Client: The target is the transposase helix-turn-helix domain-containing protein from Methylocaldum marinum.

Target sequence: MIYDKFSKITDDRIVASLIGMPKAKFTALVKVFESAAQAIDRERVEKGEIKHVKQGGPKGYLDSYEKKLFFVLYYLKTYPTFDVLGFHFGFSGGHAHAHIDRLLPVLVRALTSLNVMPERTLTTPEEFSQLIDQYTAFLWP

Starting binder: MERDEWYDAVLDYVSEQYPGVPEPTLKFLRMLMEANLPGMPYRPEDIDAYGDALVALLRAIRQ

This is the structural model for those sequences.
Amino acid sequence: MIYDKFSKITDDRIVASLIGMPKAKFTALVKVFESAAQAIDRERVEKGEIKHVKQGGPKGYLDSYEKKLFFVLYYLKTYPTFDVLGFHFGFSGGHAHAHIDRLLPVLVRALTSLNVMPERTLTTPEEFSQLIDQYTAFLWP
Amino acid sequence: MERDEWYDAVLDYVSEQYPGVPEPTLKFLRMLMEANLPGMPYRPEDIDAYGDALVALLRAIRQ
Repeated sequence: MIYDKFSKITDDRIVASLIGMPKAKFTALVKVFESAAQAIDRERVEKGEIKHVKQGGPKGYLDSYEKKLFFVLYYLKTYPTFDVLGFHFGFSGGHAHAHIDRLLPVLVRALTSLNVMPERTLTTPEEFSQLIDQYTAFLWP
Repeated sequence: MERDEWYDAVLDYVSEQYPGVPEPTLKFLRMLMEANLPGMPYRPEDIDAYGDALVALLRAIRQ
């Protein structure tokens, strides 16, 4: 529902109002987000936490990585209540909360995989600020 | 400082500097610190500077 309207938007001013980034950056991040989700699922299978990777969750409105990423970014941009978020996406506020809790770790993994210096231990505030600047310059200009 | 105590202090600073940040967004920021800051010294004098970086991220997302 809301994603179908979003997917047709070509004006990046409007796209950024909804998710904080232009459409081209969103499209690039979807690929990284998908890889992160698959990596997390493989790790969970290896640890015995789930039986197999085909369980991305029950069938529902968030049935693609584009929709999942839009959902998370929309939350971070607009701070809707879970009831409002659920209204927009066609599920309960309780389901919206559960999806946010499940998907935010995937976004963290995706952002971490964009780090150009993953071997470095960050020990100063300046180093951390540089990492944050890298995320914002790439994704949230 | 203890690592988890230090993270709590950074997030308290963020909430003070950026009122109205919802709890799931604070969890997101905590997970970012957990992913990128293991094994650092967690000095109390650095709390505000790390918090400032996270506030800048929130402003960039919301701008």

Consultant: All the structures and outcomes here are computed predictions, untested by experiment.

Client: Does L57T make the binder–target association less stable?

Consultant: Yes, it is predicted to be much less stable. Leu57, in the binder's third helix, rests against target Ile132 and Trp140. Threonine keeps Ile132 but loses Trp140, probably being too short and polar for this hydrophobic patch. The starting binder remains the reference, meaning the best design so far.

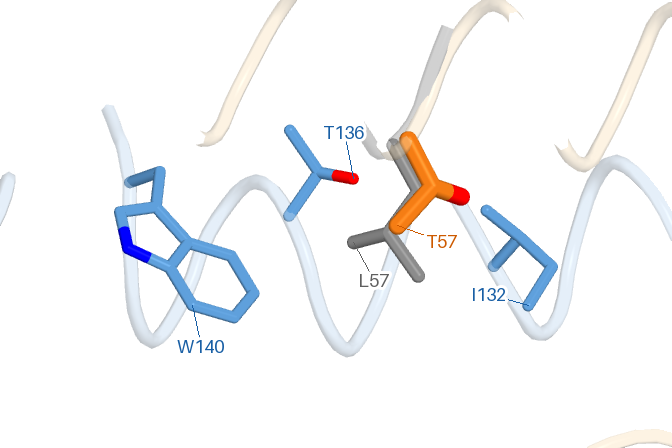
L57T beside target Ile132, Thr136 and Trp140, with the old side chain gray, the new one orange and target residues blue. Throughout, dashed lines are the polar contacts of just the one model drawn; the text follows the consensus of the predictions, so the two can differ.

Client: How does the Q17E+M31L+L32F variant bind compared with the reference?

Consultant: It is predicted to bind more tightly, and becomes the reference. In the binder's second helix, Leu32 meets target Val108, whereas Phe32 reaches Phe128, Ile132 and Tyr135. Leu31 keeps methionine's contacts with target Leu104, Pro105 and Val108, and position 17 has no lasting contact either way. A ring settling among aromatic and aliphatic groups is a plausible cause, but no swap is tested alone.

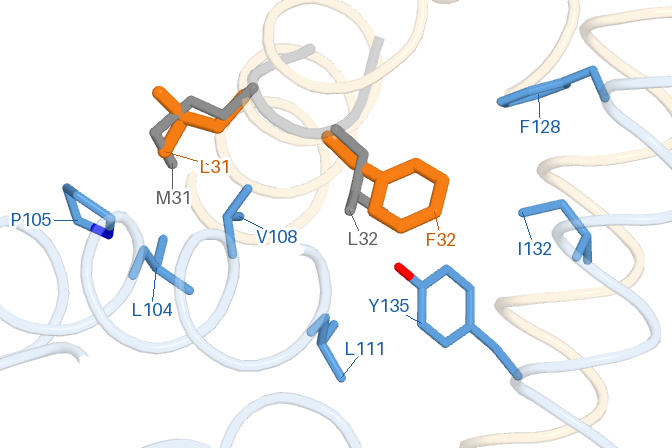
L32F and M31L among target Leu104, Pro105, Val108, Phe128, Ile132 and Tyr135.

Client: Does F32R lose or gain affinity?

Consultant: It loses a great deal of predicted affinity. Arginine lies along target Val108, Leu111 and Tyr135, giving up the ring's contacts with Phe128 and Ile132. Placing a charge in such nonpolar surroundings is probably costly too. Phe32 stays.

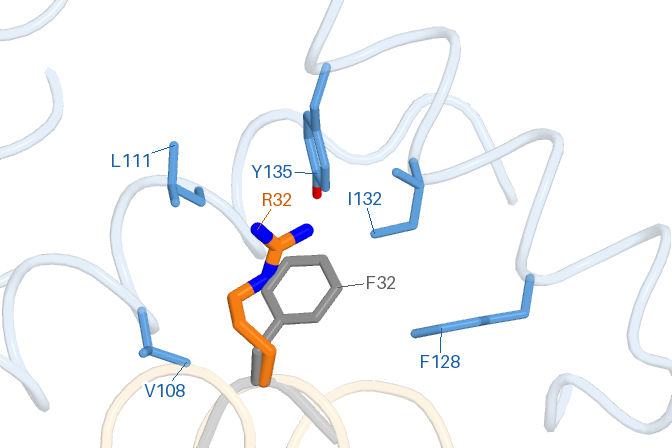
F32R with target Val108, Leu111, Phe128, Ile132 and Tyr135.

Client: Does N36R destabilize the association?

Consultant: No, the modelled association becomes more stable, and the swap carries forward. Asn36, at the end of the binder's second helix, touches target Leu131. Arginine keeps that contact and adds a hydrogen bond to Tyr135, suggesting that its length lets it pack while reaching a polar partner. Elsewhere, binder Lys27 gains target Leu104, and binder Leu37 loses Leu122.

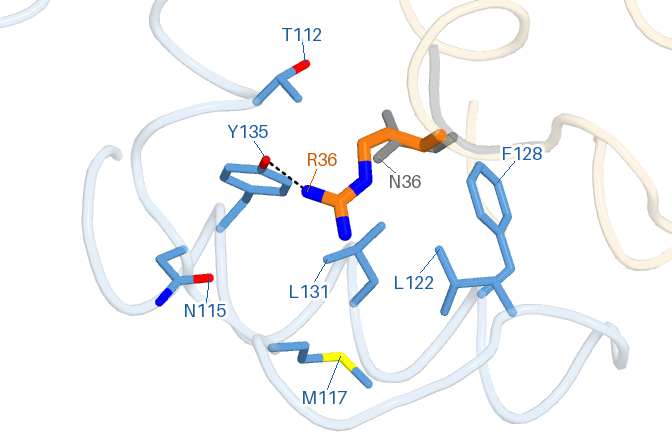
N36R near target Thr112, Leu131 and Tyr135.

Client: How does Q63S bind compared with the reference?

Consultant: It is expected to bind about as well, so Gln63 stays. This terminal binder residue hydrogen-bonds to target Lys77 through its backbone, which serine does too. That may be why the swap matters little. Binder Leu37 regains target Leu122 without evident benefit.

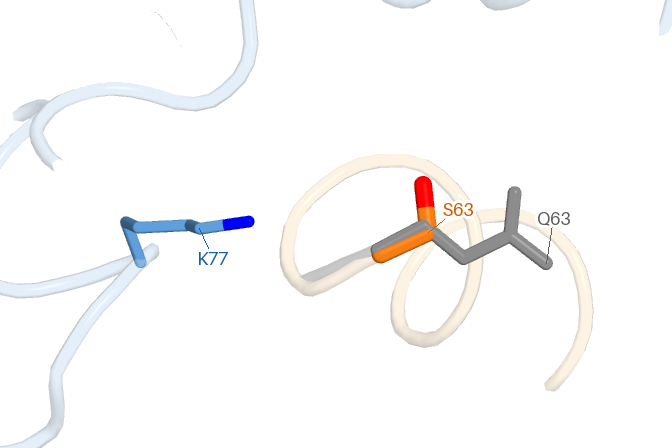
Q63S beside target Lys77.

Client: Is affinity lost or gained with P24I?

Consultant: Neither, by prediction. Pro24, early in the binder's second helix, sits against target Tyr75, Phe82 and Ile100. Isoleucine keeps these and adds His97, but more hydrophobic bulk here apparently buys nothing. The reference is unchanged.

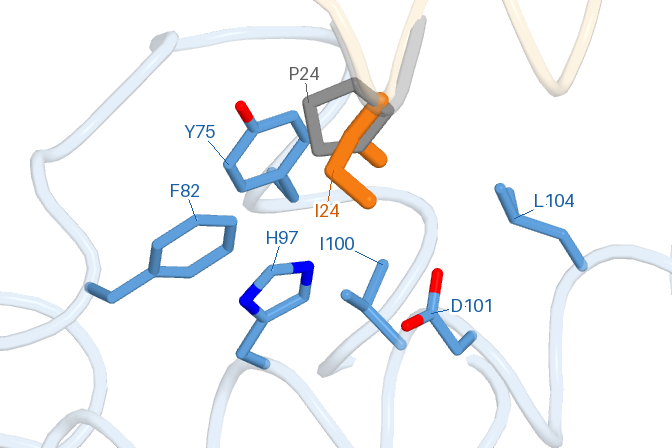
P24I facing target Tyr75, Phe82, His97 and Ile100.

Client: Does P24G make the association less stable?

Consultant: No, it is predicted to be more stable, and this variant becomes the reference. Glycine gives up proline's packing against target Tyr75, Phe82 and Ile100, and forms a backbone hydrogen bond to Tyr75. Unlike proline, it has a backbone NH. So does isoleucine, however, so glycine's small size may be what permits a better approach.

Nearby contacts shift too. Binder Tyr18 meets target Tyr79, and binder Lys27 trades packing against Leu104 for a hydrogen bond to His97. Binder Pro22 loses target Tyr75, and binder Thr25 loses Tyr79.

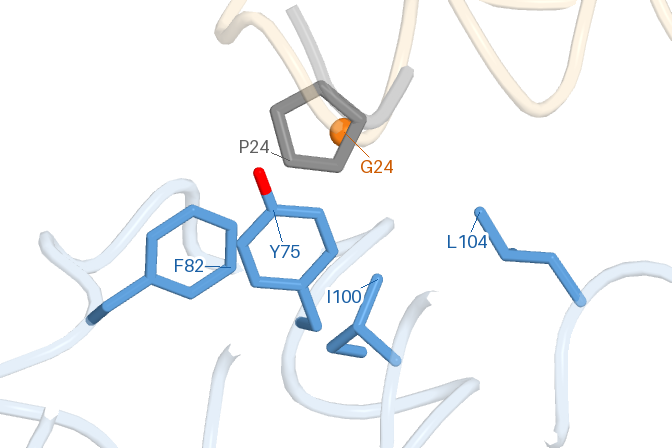
P24G with target Tyr75, Phe82, Ile100 and Leu104.

Client: Describe how A35L+Y50R+I61E binds relative to the reference.

Consultant: It is predicted to bind far more weakly, and is dropped. No reliable bound arrangement emerges, so only the old contacts offer clues. Binder Tyr50 packs against target Thr124, Pro125 and Phe128 and hydrogen-bonds to the Thr124 backbone. Binder Ile61 meets Leu76 and Trp140, while binder Ala35 only grazes Val108 and Thr112. Charges at the hydrophobic sites could be responsible, as could crowding by Leu35.

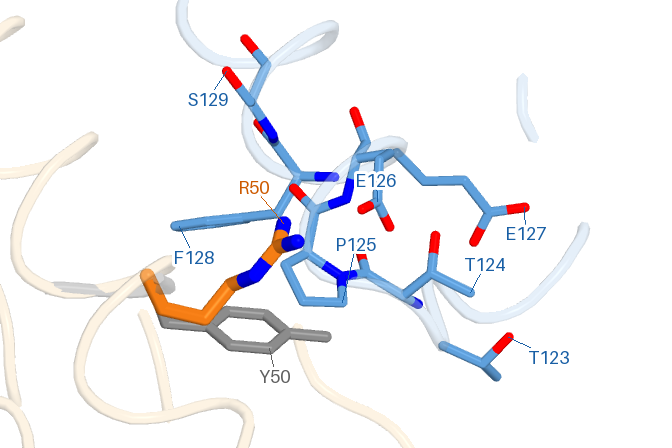
Y50R, laid onto the earlier design's pose, near target Thr124, Pro125 and Phe128.

Client: Does L54F+R62V+Q63I lose or gain affinity?

Consultant: It loses heavily in predicted affinity, so the reference stands. Binder Phe54 keeps leucine's contact with target Phe128 and adds Ile132. Val62 retains target Tyr79 and its own backbone's bond to Lys77, but loses arginine's packing against Lys77 and its bond to that residue's backbone. Ile63 loses the backbone bond from Gln63 to Lys77. A loosened binder tail is one explanation, though the swaps cannot be separated.

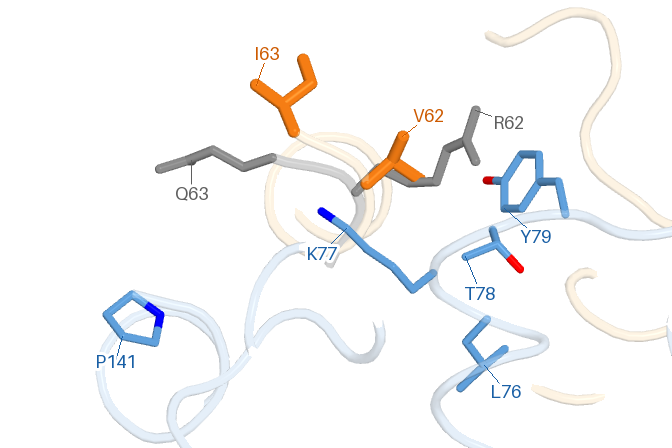
R62V and Q63I near target Lys77, Tyr79 and Pro141.

Client: Is the association less stable with V21Y?

Consultant: Yes, its computed stability falls, and Val21 stays. In the binder loop before the second helix, valine only brushes target Tyr79, while tyrosine packs against it. Binder Pro41 also gains target Thr123, but binder Tyr18 loses Tyr79 and binder Thr25 loses Leu76. The new ring seems to displace existing packing.

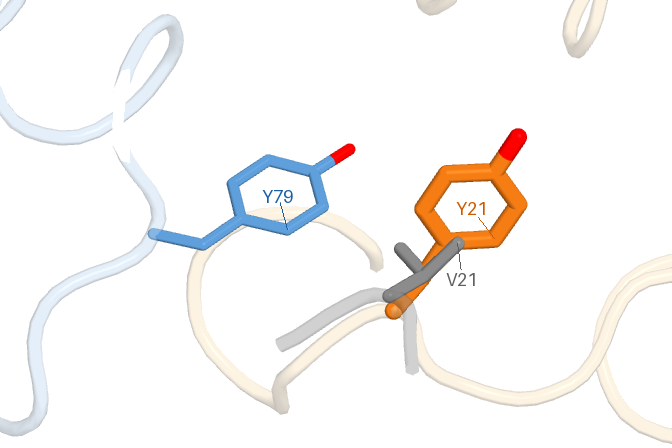
V21Y beside target Tyr79.

Client: How does P22A+L31E+Q63L compare with the reference in binding?

Consultant: Its predicted binding is far weaker, with no dependable placement on the target, and it is set aside. In the reference, binder Pro22 touches target Tyr79, binder Gln63 bonds to Lys77 through its backbone, and binder Leu31 covers Leu104, Pro105 and Val108. A carboxylate against that nonpolar patch is a likely problem, but the other swaps may contribute.

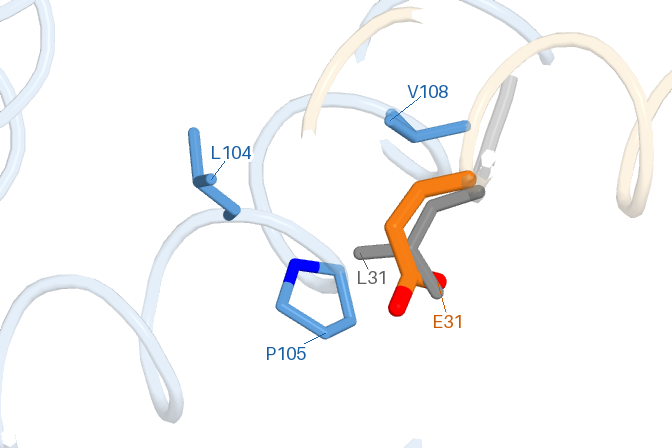
L31E with target Leu104, Pro105 and Val108.

Client: Does V21T+T25V+M40A gain affinity or lose it?

Consultant: It loses much of its predicted affinity, and its bound position is uncertain, so none of these swaps is kept. Binder Thr25 normally rests on target Leu76. Binder Val21 only skims Tyr79, as binder Met40 does Leu122 and Thr123. These modest contacts do not explain so large a loss.

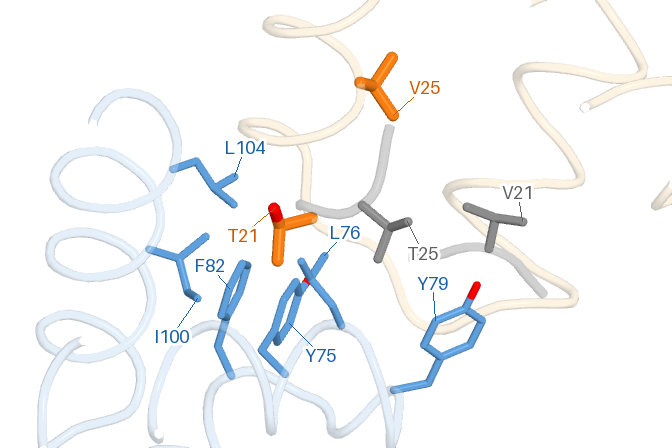
T25V and V21T, laid onto the earlier design's pose, near target Tyr75, Leu76 and Tyr79.

Client: Does E23R make the association less stable?

Consultant: No, predicted stability is about the same, and Glu23 stays. This second-helix binder residue lies at the fringe of target Tyr75, Phe82 and His97, and arginine only grazes Tyr75. Such light contact may explain why reversing the charge is tolerated. Binder Lys27 exchanges its bond to target His97 for packing against Leu104.

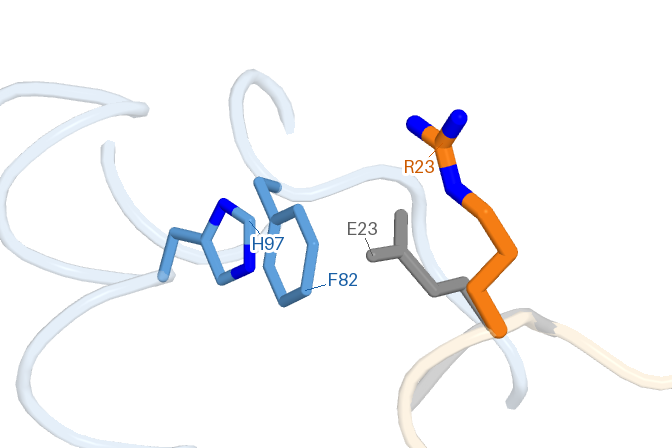
E23R near target Phe82 and His97.

Client: How does F28Y bind compared with the reference?

Consultant: It is predicted to bind far more weakly, so Phe28 stays. From the binder's second helix, phenylalanine fits among target Leu76, Leu104, Leu107, Val108 and Leu111. Tyrosine keeps all but Leu111. Binder Phe32 also loses Leu111, and binder Arg36 loses its bond to Tyr135, although binder Gln63 gains one to the Pro141 backbone. The hydroxyl probably finds no partner in this oily pocket and disturbs how the helix sits.

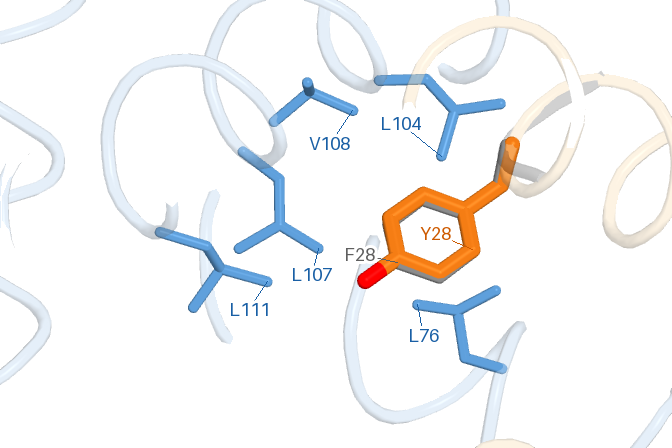
F28Y among target Leu76, Leu104, Leu107, Val108 and Leu111.

Client: Does P22Y+E23V+I61F lose or gain affinity?

Consultant: Predicted affinity drops sharply, leaving the reference in place. Binder Tyr22 adds target Tyr75 to proline's Tyr79 contact, while Val23 loses glutamate's glancing contacts. Binder Phe61 keeps target Leu76, gains Ile19, Gly20 and Lys77, and bonds to Lys77 through its backbone, but loses Trp140. Binder Tyr18, Thr25 and Lys27 lose target Tyr79, Leu76 and His97, respectively. The larger rings may win new contacts at the expense of the overall fit.

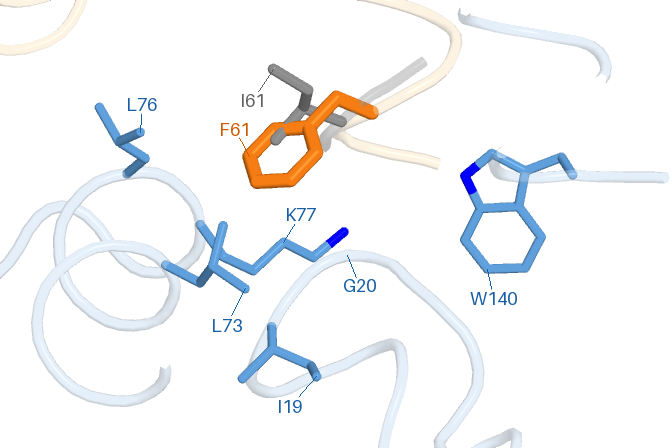
I61F with target Ile19, Gly20, Leu76, Lys77 and Trp140.

Client: Does A53S+L54I+I61Q destabilize the association?

Consultant: Yes, the modelled association is much less stable, and the variant is dropped. In the binder's third helix, Ser53 and Ile54 still meet target Phe128, but Ser53 loses Ser129. Gln61 replaces isoleucine's packing against target Leu76 and Trp140 with Lys77 contacts and a hydrogen bond to the Leu76 backbone. Binder Leu31, Phe32 and Ala60 also lose target Val108, Leu111 and Thr136, respectively. The new polar contacts apparently cannot repay the lost packing, though no single swap can be blamed.

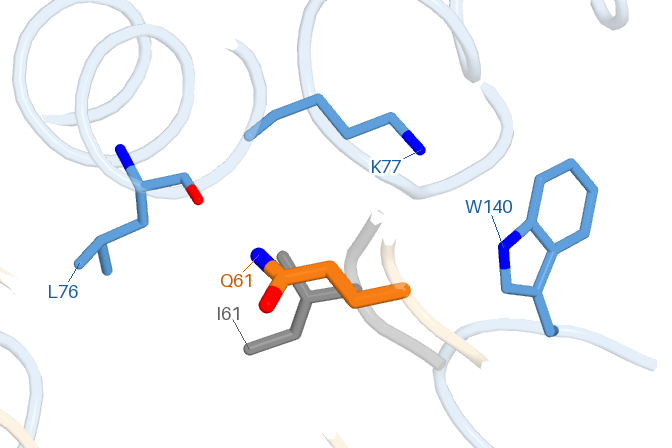
I61Q beside target Leu76, Lys77 and Trp140.

Client: Which design is best overall?

Consultant: The one carrying Q17E+P24G+M31L+L32F+N36R, which is predicted to bind far better than the start, with a confidently modelled interface.

Final binder: MERDEWYDAVLDYVSEEYPGVPEGTLKFLRLFMEARLPGMPYRPEDIDAYGDALVALLRAIRQ

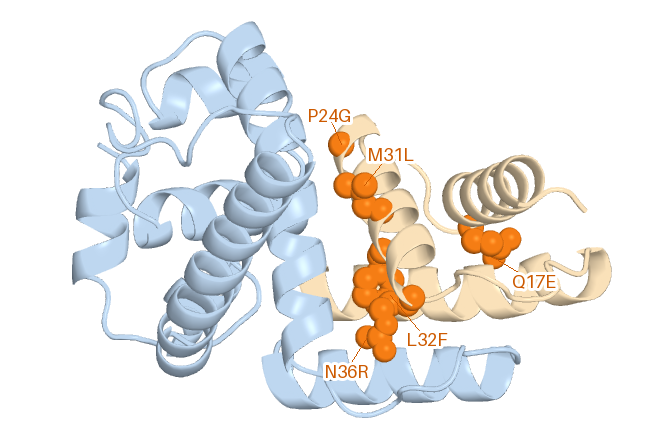
The whole final complex, with the target pale blue, the binder pale orange and side chains that differ from the start as orange spheres.

Client: What does this target want from a binder?

Consultant: The predictions favor a closely fitted hydrophobic face across the binder's second and third helices. On the second, that means Phe28 in the target's leucine-rich pocket, Leu31 over Leu104, Pro105 and Val108, and Phe32 against Phe128, Ile132 and Tyr135. On the third, aliphatic Leu57 and Ile61 meet target Trp140, and aromatic Tyr50 covers Pro125 and Phe128. The evidence for binder positions 31, 50 and 61 comes only from combined swaps.

Around that face, they favor hydrogen bonds from a tiny Gly24 to target Tyr75, from a long Arg36 to Tyr135, and from Arg62 and the tail backbone to Lys77. Binder position 23 tolerates arginine, and 63 tolerates serine. They disfavor a hydroxyl at 28, a positive charge at 32, a short polar residue at 57 and tyrosine at 21, and more generally any new contact bought by disrupting the hydrophobic packing.